# Shaping a minibinder for a Massilia DUF6985 protein

Target, a DUF6985 domain-containing protein from Massilia (possibly one domain of it): MNVPNMFGLFKSRPCHHPDLGTLTRSRGMWRGALRLASHPVPVAVSGTRQGPDAAALAAACAAPGLLPGWMPIVARALFDHYAPGLDAYRRGEFDTADDPFPLISKPAEVWKHVKLVFLAASPVDGQMMTELGYETAWDIEHTLCARFVGNDFIELNGSVLPP

Starting binder, an 83-residue helical minibinder: MPLSPEDEALLSALERGLYVYVLLLERSGPDDEERRRMEEIIREMKEAIESGDAERMRAAVRRAYEANPEFRERMPMLGKFLR

Predicted starting complex, target first:
């Protein structure tokens, strides 16, 4: 069951955005890139076949300026997700021979053990939700998603599918 | 000839739903019978999107929601189009 090109489904013409570069539409989202945390990060924003949503573009473009204020909040949430795993590791409940378990003692240390892998912006229940997807060294089976509405942290979602 | 704004929104949400449903098939590793059922629903979603028929698209959403509670949980926004 592989559908890499959507079986000949509709293709929208690419468009250019000054901050996100060339935007292409696939899997119901408009996709570009944005420099976050010192590296390019894939970006997906909501929209229709005619183009990306203006509010979603605005939310995505605001993220670089908001990220410094978000980082301490996200660090706390990621650390709180990490901590139960440390207890299980210390009890010998899983094999770490191929995937060393990181030893983290405080929230600020999480950043050495995670990777920001996407930014997404789309409406959820009438509000523009910005999502930051993180891969972590302590939970290689899941991508964790920090969710914001504007500057307000909503949750860390413990298991997300890529946009 | 063009779809209404509401029908365009449904189409876009269903295109994302199709991708999510494919990922659920790949991650769940279903047995042969469940796999065939999921593949049939995927085909119905694709055909509905290709048709541009809002009634067919809504039917595909209902079918997917009824068949897969995890899909409903991950794609709750599709529910607003079923009214």
């Amino acid at each position: 069951m592989n559908v890499p090109n959507m079986f000949g489904l509709f293709k929208s013409r690419p468009c250019h955005h000054p901050d996100l570069g060339t935007l292409t539409r696939s899997r119901g989202m408009w996709r570009g890139a944005l420099r976050l945390a010192s590296h390019p990060v894939p970006v997906a924003v909501s929209g229709t076949r005619q183009g990306p949503d203006a509010a979603a573009l605005a939310a995505a473009c605001a993220a670089p300026g908001l990220l410094p204020g978000w980082m301490p909040i996200v660090a706390r949430a990621l650390f709180d997700h990490y901590a139960p795993g440390l207890d299980a590791y210390r009890r010998g409940e899983f094999d770490t021979a191929d995937d060393p378990f990181p030893l983290i003692s405080k929230p600020a240390e999480v950043w050495k053990h995670v990777k920001l892998v996407f930014l997404a912006a789309s409406p959820v229940d009438g509000q523009m939700m910005t999502e930051l997807g993180y891969e972590t060294a302590w939970d290689i089976e899941h991508t964790l998603c920090a969710r914001f509405v504007g500057n307000d942290f909503i949750e860390l979602n413990g298991s997300v599918l890529p946009p | 000839m063009p779809l209404s704004p509401e029908d365009e929104a449904l189409l876009s949400a269903l295109e994302r739903g199709l991708y999510v449903y494919v990922l659920l098939l790949e991650r769940s590793g279903p047995d042969d019978e469940e796999r065939r059922r999921m593949e049939e629903i995927i085909r119905e979603m694709k055909e509905a999107i290709e048709s541009g028929d809002a009634e067919r698209m809504r039917a595909a959403v209902r079918r997917a929601y009824e068949a897969n509670p995890e899909f409903r949980e991950r794609m709750p926004m599709l529910g607003k189009f079923l009214r």

At the start, the binder's first helix runs along a site of strands and loops, from the target's T48 and R49, past R25, R27 and M29, to L161. All structures and effects on binding here come from computer prediction, with no laboratory testing.

Each round mutates the current lead, the best binder so far, and is compared with it. The lead changes only where stated.

## The two ends of the site

Round 1. The binder's R27 rests against target L161, while I42 has no lasting target contact. Will the target be bound less tightly after R27F/I42L?

Prediction: Yes, less tightly. Neither new residue holds on to the target. Losing the L161 contact may be the cost, though I42L could contribute.

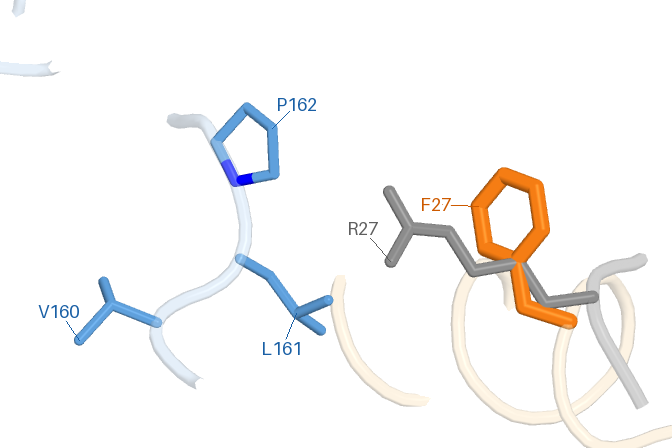
R27F near target V160, L161 and P162, with the old side chain gray, the new one orange and target residues blue. The close-ups each come from a single predicted structure, whose polar contacts are dashed; the text follows the consensus of the predictions, so the two can differ.

Round 2. The binder's L11 lies against target R49, and I42 has no partner on the target. Is the L11E/I42V variant worse at binding than the current lead?

Prediction: Yes, far worse. E11 forms a salt bridge with target R49, but the binder's E8 loses its own, and V42 only grazes target M6. The new charge seems to replace an existing pairing while sacrificing a hydrophobic side chain.

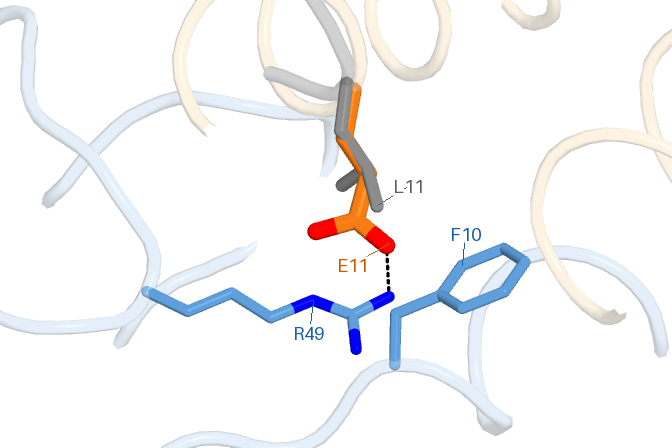
L11E with target F10 and R49.

Round 3. The binder's A9 brushes target T48, and R74, in helix 4, leans on target L161. Could you tell me whether A9Q/R74Y improves affinity?

Prediction: Yes, affinity improves, and both mutations enter the lead. Q9 still only brushes T48, whereas Y74 spreads across target S159, V160 and L161. A broad ring on this largely nonpolar loop is the likelier cause, though neither mutation is tested alone.

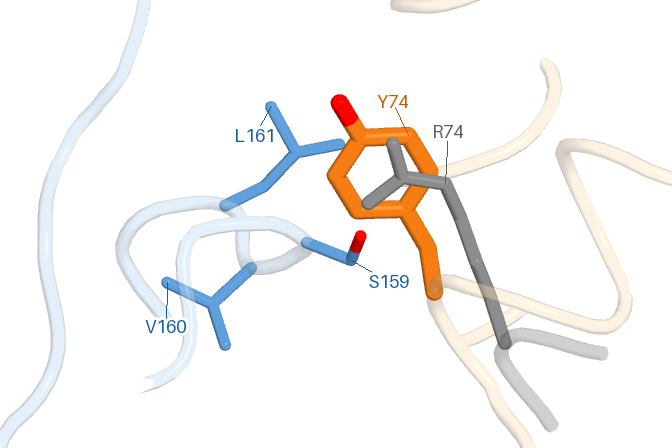
R74Y with target S159, V160 and L161.

## The flanks of the site

Round 4. The binder's L18 sits against target F7. Does L18Y make this a better binder?

Prediction: No, it's much the same. Y18 also meets F7, and the binder shifts, with E15 and I49 joining it there while contacts with target L9 and S159 disappear. Gains and losses may cancel.

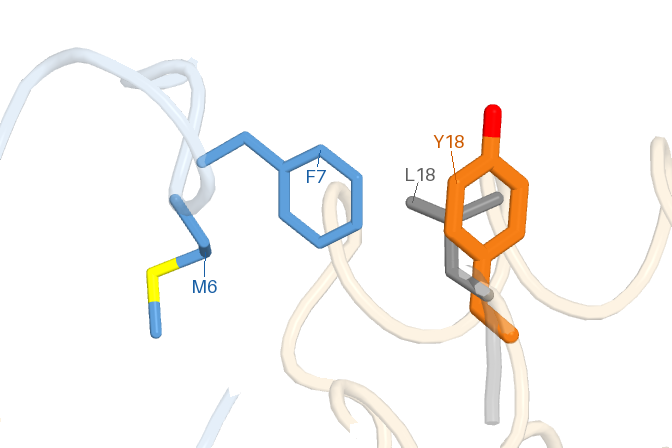
L18Y with target M6 and F7.

Round 5. The binder's R16 contacts target M29 and P163. Will R16Q loosen the hold on the target?

Prediction: No, it holds about equally tightly. Q16 keeps M29 and lets go of P163, suggesting that arginine's charge is dispensable here.

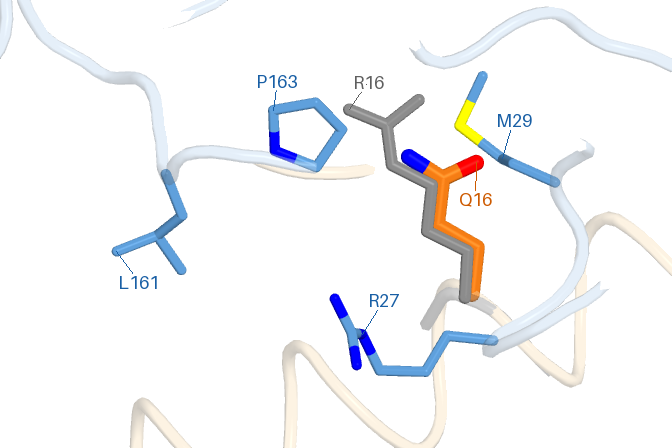
R16Q with target R27, M29, L161 and P163.

Round 6. The binder's E50, in helix 2, touches target L9. Is the E50F variant worse at binding than the current lead?

Prediction: No, it is roughly equivalent. F50 touches the same leucine, and the extra hydrophobic surface apparently adds little.

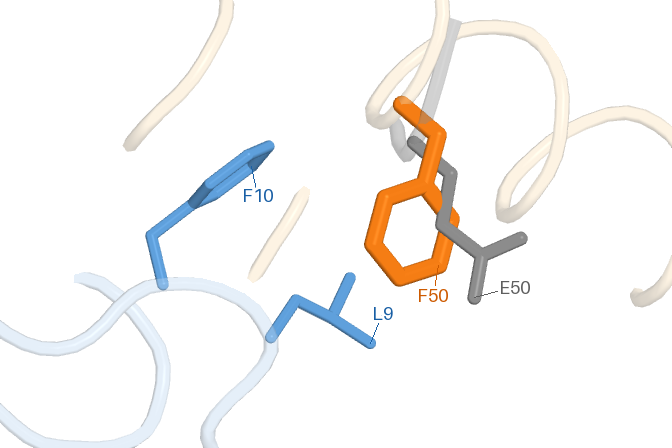
E50F with target L9 and F10.

## Along the first helix

Round 7. The binder's L3 skims target R49, while L11 nestles against target F10 and R49. Could you tell me whether L3R/L11E improves affinity?

Prediction: No, affinity drops sharply. R3 loses touch, E11 scarcely reaches R49, and E8 again loses its salt bridge. Two large setbacks sharing L11E point to the leucine's importance.

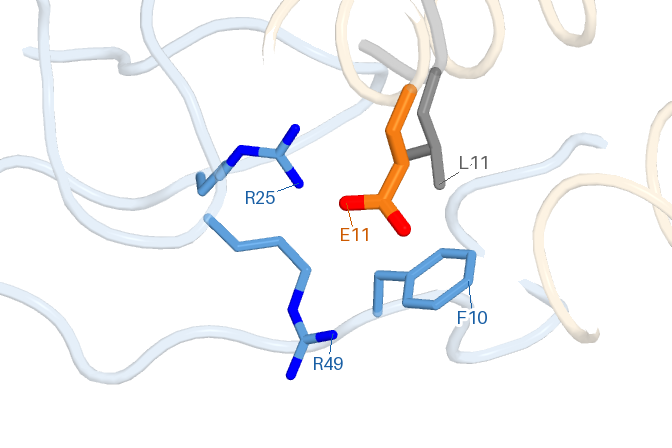
L11E with target F10, R25 and R49.

Round 8. The binder's E15 forms a salt bridge with target R25 and lies against target G28. Does E15K make this a better binder?

Prediction: No, a much worse one. The binder sits differently, and K15 finds no lasting partner. Reversing the charge probably turns attraction to R25 into repulsion.

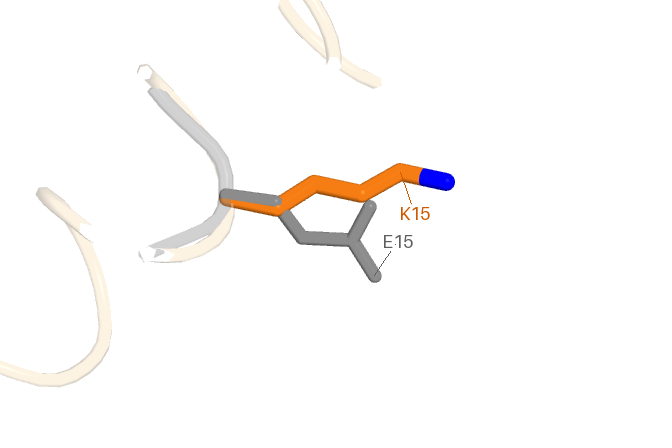
E15K with the old binder laid onto the new pose, and no target residue near enough to draw.

Round 9. The binder's L3 skims target R49, and S12 hydrogen-bonds to target R25 and the G47 backbone. Will the target be bound less tightly after L3W/S12A?

Prediction: Yes, less tightly. W3 still only skims R49, while A12 has no hydroxyl and forfeits both hydrogen bonds, the likelier source of the loss.

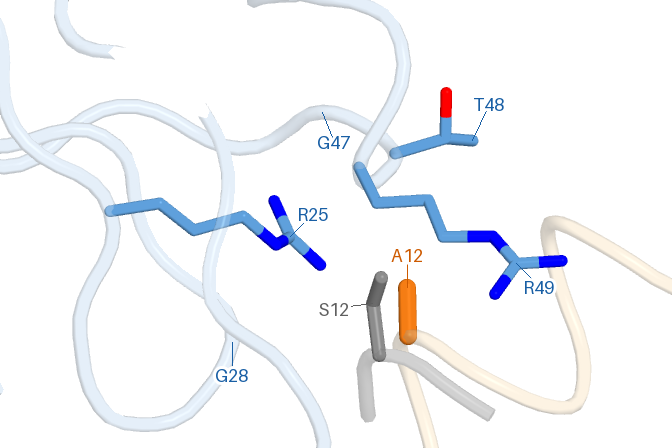
S12A with target R25, G28, G47, T48 and R49.

Round 10. The binder's R16 contacts target M29 and P163. Is the R16H variant worse at binding than the current lead?

Prediction: No, it is better, and becomes the lead. H16 keeps both contacts and adds a hydrogen bond to the backbone of target R27. A compact polar ring seems able to do both jobs, which neither arginine nor glutamine manages.

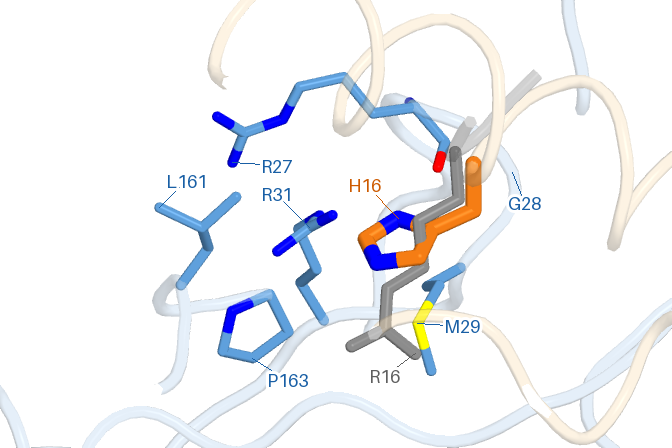
R16H with target R27, G28, M29 and P163.

Round 11. The binder's L11 rests against target F10 and R49, and L23 against target L161. Could you tell me whether L11R/L23Y improves affinity?

Prediction: No, affinity falls steeply. Y23 retains L161, but R11 loses contact, the binder shifts, and E8's salt bridge breaks. Either charge at position 11 now accompanies a large loss, suggesting a need for hydrophobic contact, although each test includes a second mutation.

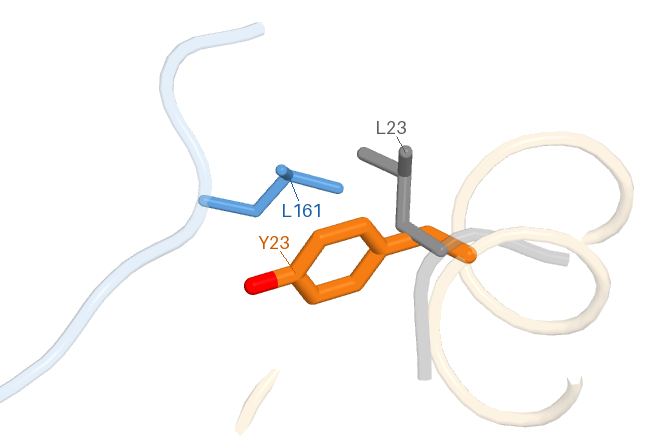
L23Y with target L161.

## The target's N-terminal loop

Round 12. The binder's L18 now lies against target P4, and E70 has no lasting target contact. Does L18Y/E70A make this a better binder?

Prediction: Yes, it does, and both mutations are carried forward. Y18 meets target F7, while A70 stays clear of the target. The binder's E73 and Y74 gain backbone hydrogen bonds to target R147, and its P76 reaches target M129. Since L18Y is neutral in an earlier lead, the gain may depend on E70A, on H16 being present, or on the combination.

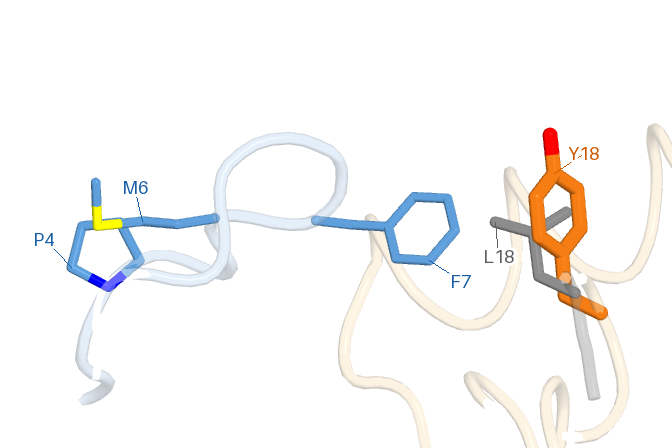
L18Y with target P4, M6 and F7.

Round 13. The binder's E50 now touches target F7. Will E50T loosen the hold on the target?

Prediction: No, it holds about as tightly. T50 keeps F7 and hydrogen-bonds to its backbone, without evident benefit. As with E50F, the position appears tolerant.

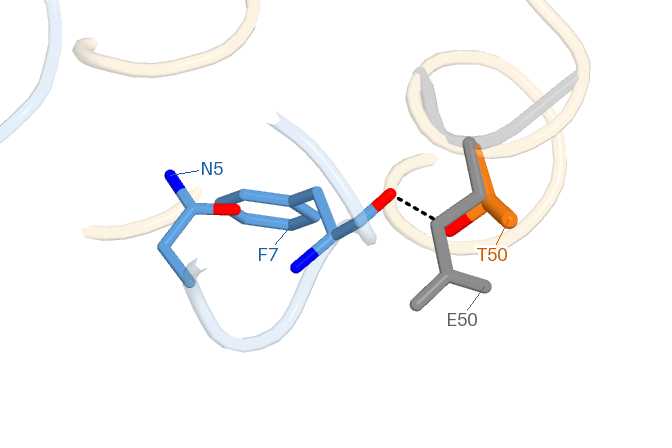
E50T with target N5 and F7.

Round 14. The binder's K46 leans on target F7, and K80 grazes target D125. Is the K46L/K80R variant worse at binding than the current lead?

Prediction: No, it is comparable. L46 only brushes target V3 and P4, and R80 only brushes target P123 and D125. These fringe contacts probably count for little.

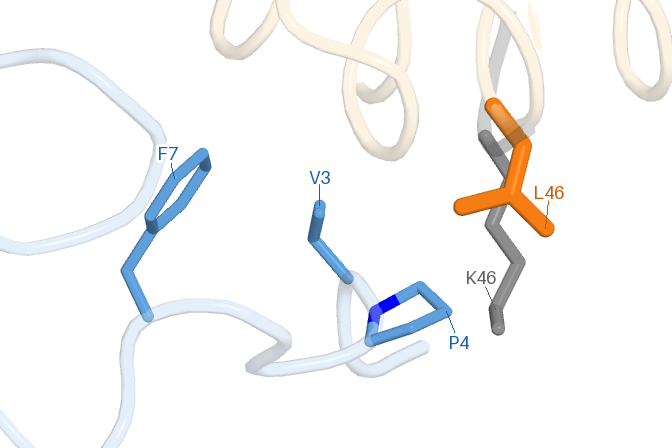
K46L with target V3, P4 and F7.

## Around the target's R25 and S159

Round 15. The binder's S12 hydrogen-bonds to target R25 and the G47 backbone, and Y18 rests on target F7. Could you tell me whether S12K/Y18S improves affinity?

Prediction: No, affinity drops greatly. The binder cannot be placed reliably, so its new contacts are unknown. Lysine may crowd and repel R25, and serine removes the ring that meets F7; either could be responsible.

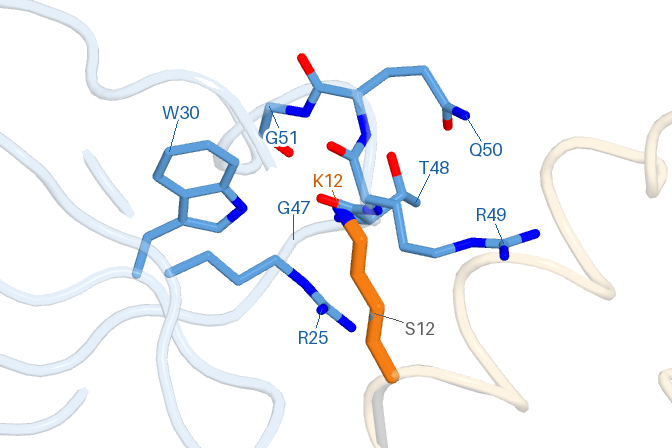
S12K laid onto the earlier design's pose, with target R25, W30, G47 and R49.

Round 16. The binder's P2 makes no lasting target contact, and L24 grazes target L161. Does P2M/L24R make this a better binder?

Prediction: No, it's about the same. M2 stays uninvolved. R24 hydrogen-bonds to the backbone of target S159, but the binder's Y74 loses target L161, perhaps an even trade.

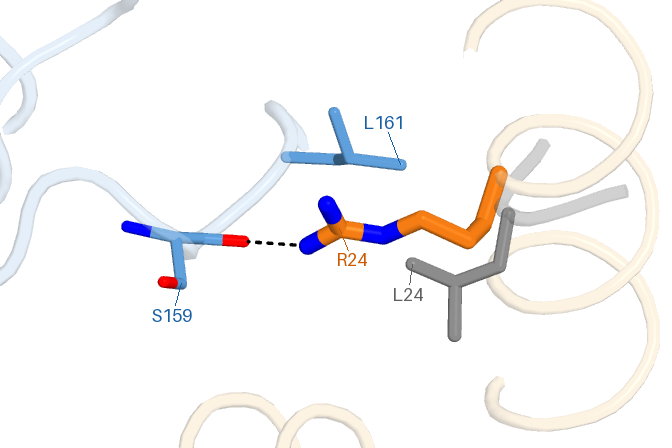
L24R with target S159 and L161.

Round 17. The binder's E15 pairs with target R25 and touches target F7, R27 and G28. Will the target be bound less tightly after E15D?

Prediction: Yes, less tightly. D15 keeps the salt bridge and adds a hydrogen bond to the G28 backbone, but misses F7, and the binder's P76 loses target M129. Glutamate's length seems to matter alongside its charge.

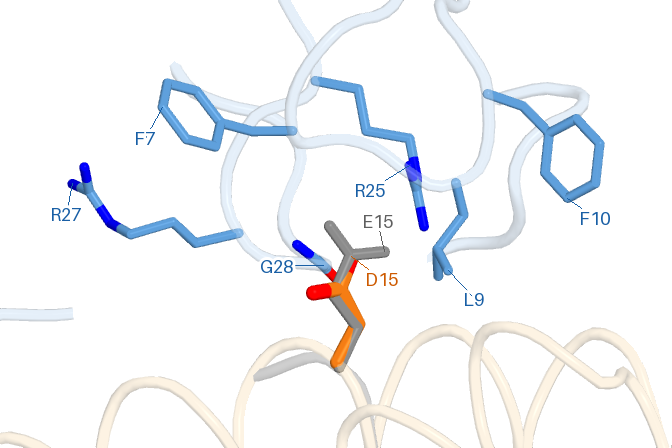
E15D with target F7, R25, R27 and G28.

Round 18. The binder's E73 makes a backbone hydrogen bond to target R147. Is the E73I variant worse at binding than the current lead?

Prediction: No, it is about equal. I73 keeps that bond, as suits a contact made through the backbone. A new salt bridge between binder R83 and target D125 brings no clear gain.

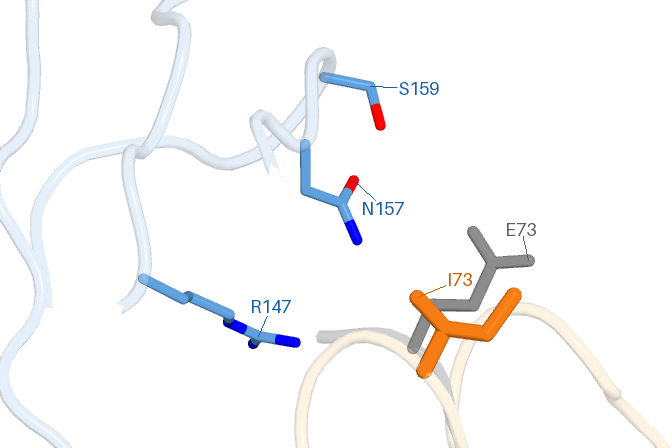
E73I with target R147, N157 and S159.

## What the target wants

The best design is the lead from round 12, carrying A9Q/R16H/L18Y/E70A/R74Y. It is predicted to bind far better than the start, with a confidently modelled interface.

Final binder: MPLSPEDEQLLSALEHGYYVYVLLLERSGPDDEERRRMEEIIREMKEAIESGDAERMRAAVRRAYEANPAFREYMPMLGKFLR

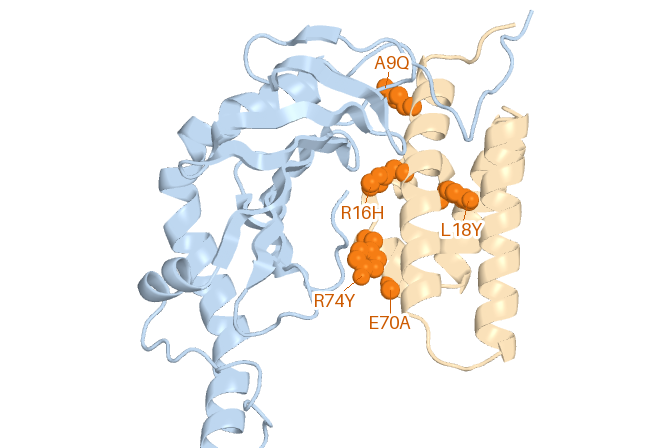
The final complex, with the target pale blue, the binder pale orange and side chains that differ from the start as orange spheres.

The predictions favor a first helix matched to the target's arginines: E8 paired with R49, a hydrophobic L11 beside it, a small hydroxyl-bearing S12 bonded to R25 and G47, and a full-length glutamate at 15 for R25. They also favor histidine at 16, which reaches the target's R27 backbone while touching M29 and P163.

On the flanks, the favored design sets Y18 against target F7, and L23, R27 and Y74 against target L161, with the backbone at 73 and 74 bonded to target R147. Both tyrosines arrive with other mutations, so their individual value is less certain. Binder positions 46, 50, 73 and 80 tolerate the replacements tried.

The predictions argue against either charge at 11, a positive or shortened side chain at 15, and probably any loss of serine at 12. An extra salt bridge or hydrogen bond brings no reliable predicted gain, especially when it costs an existing contact.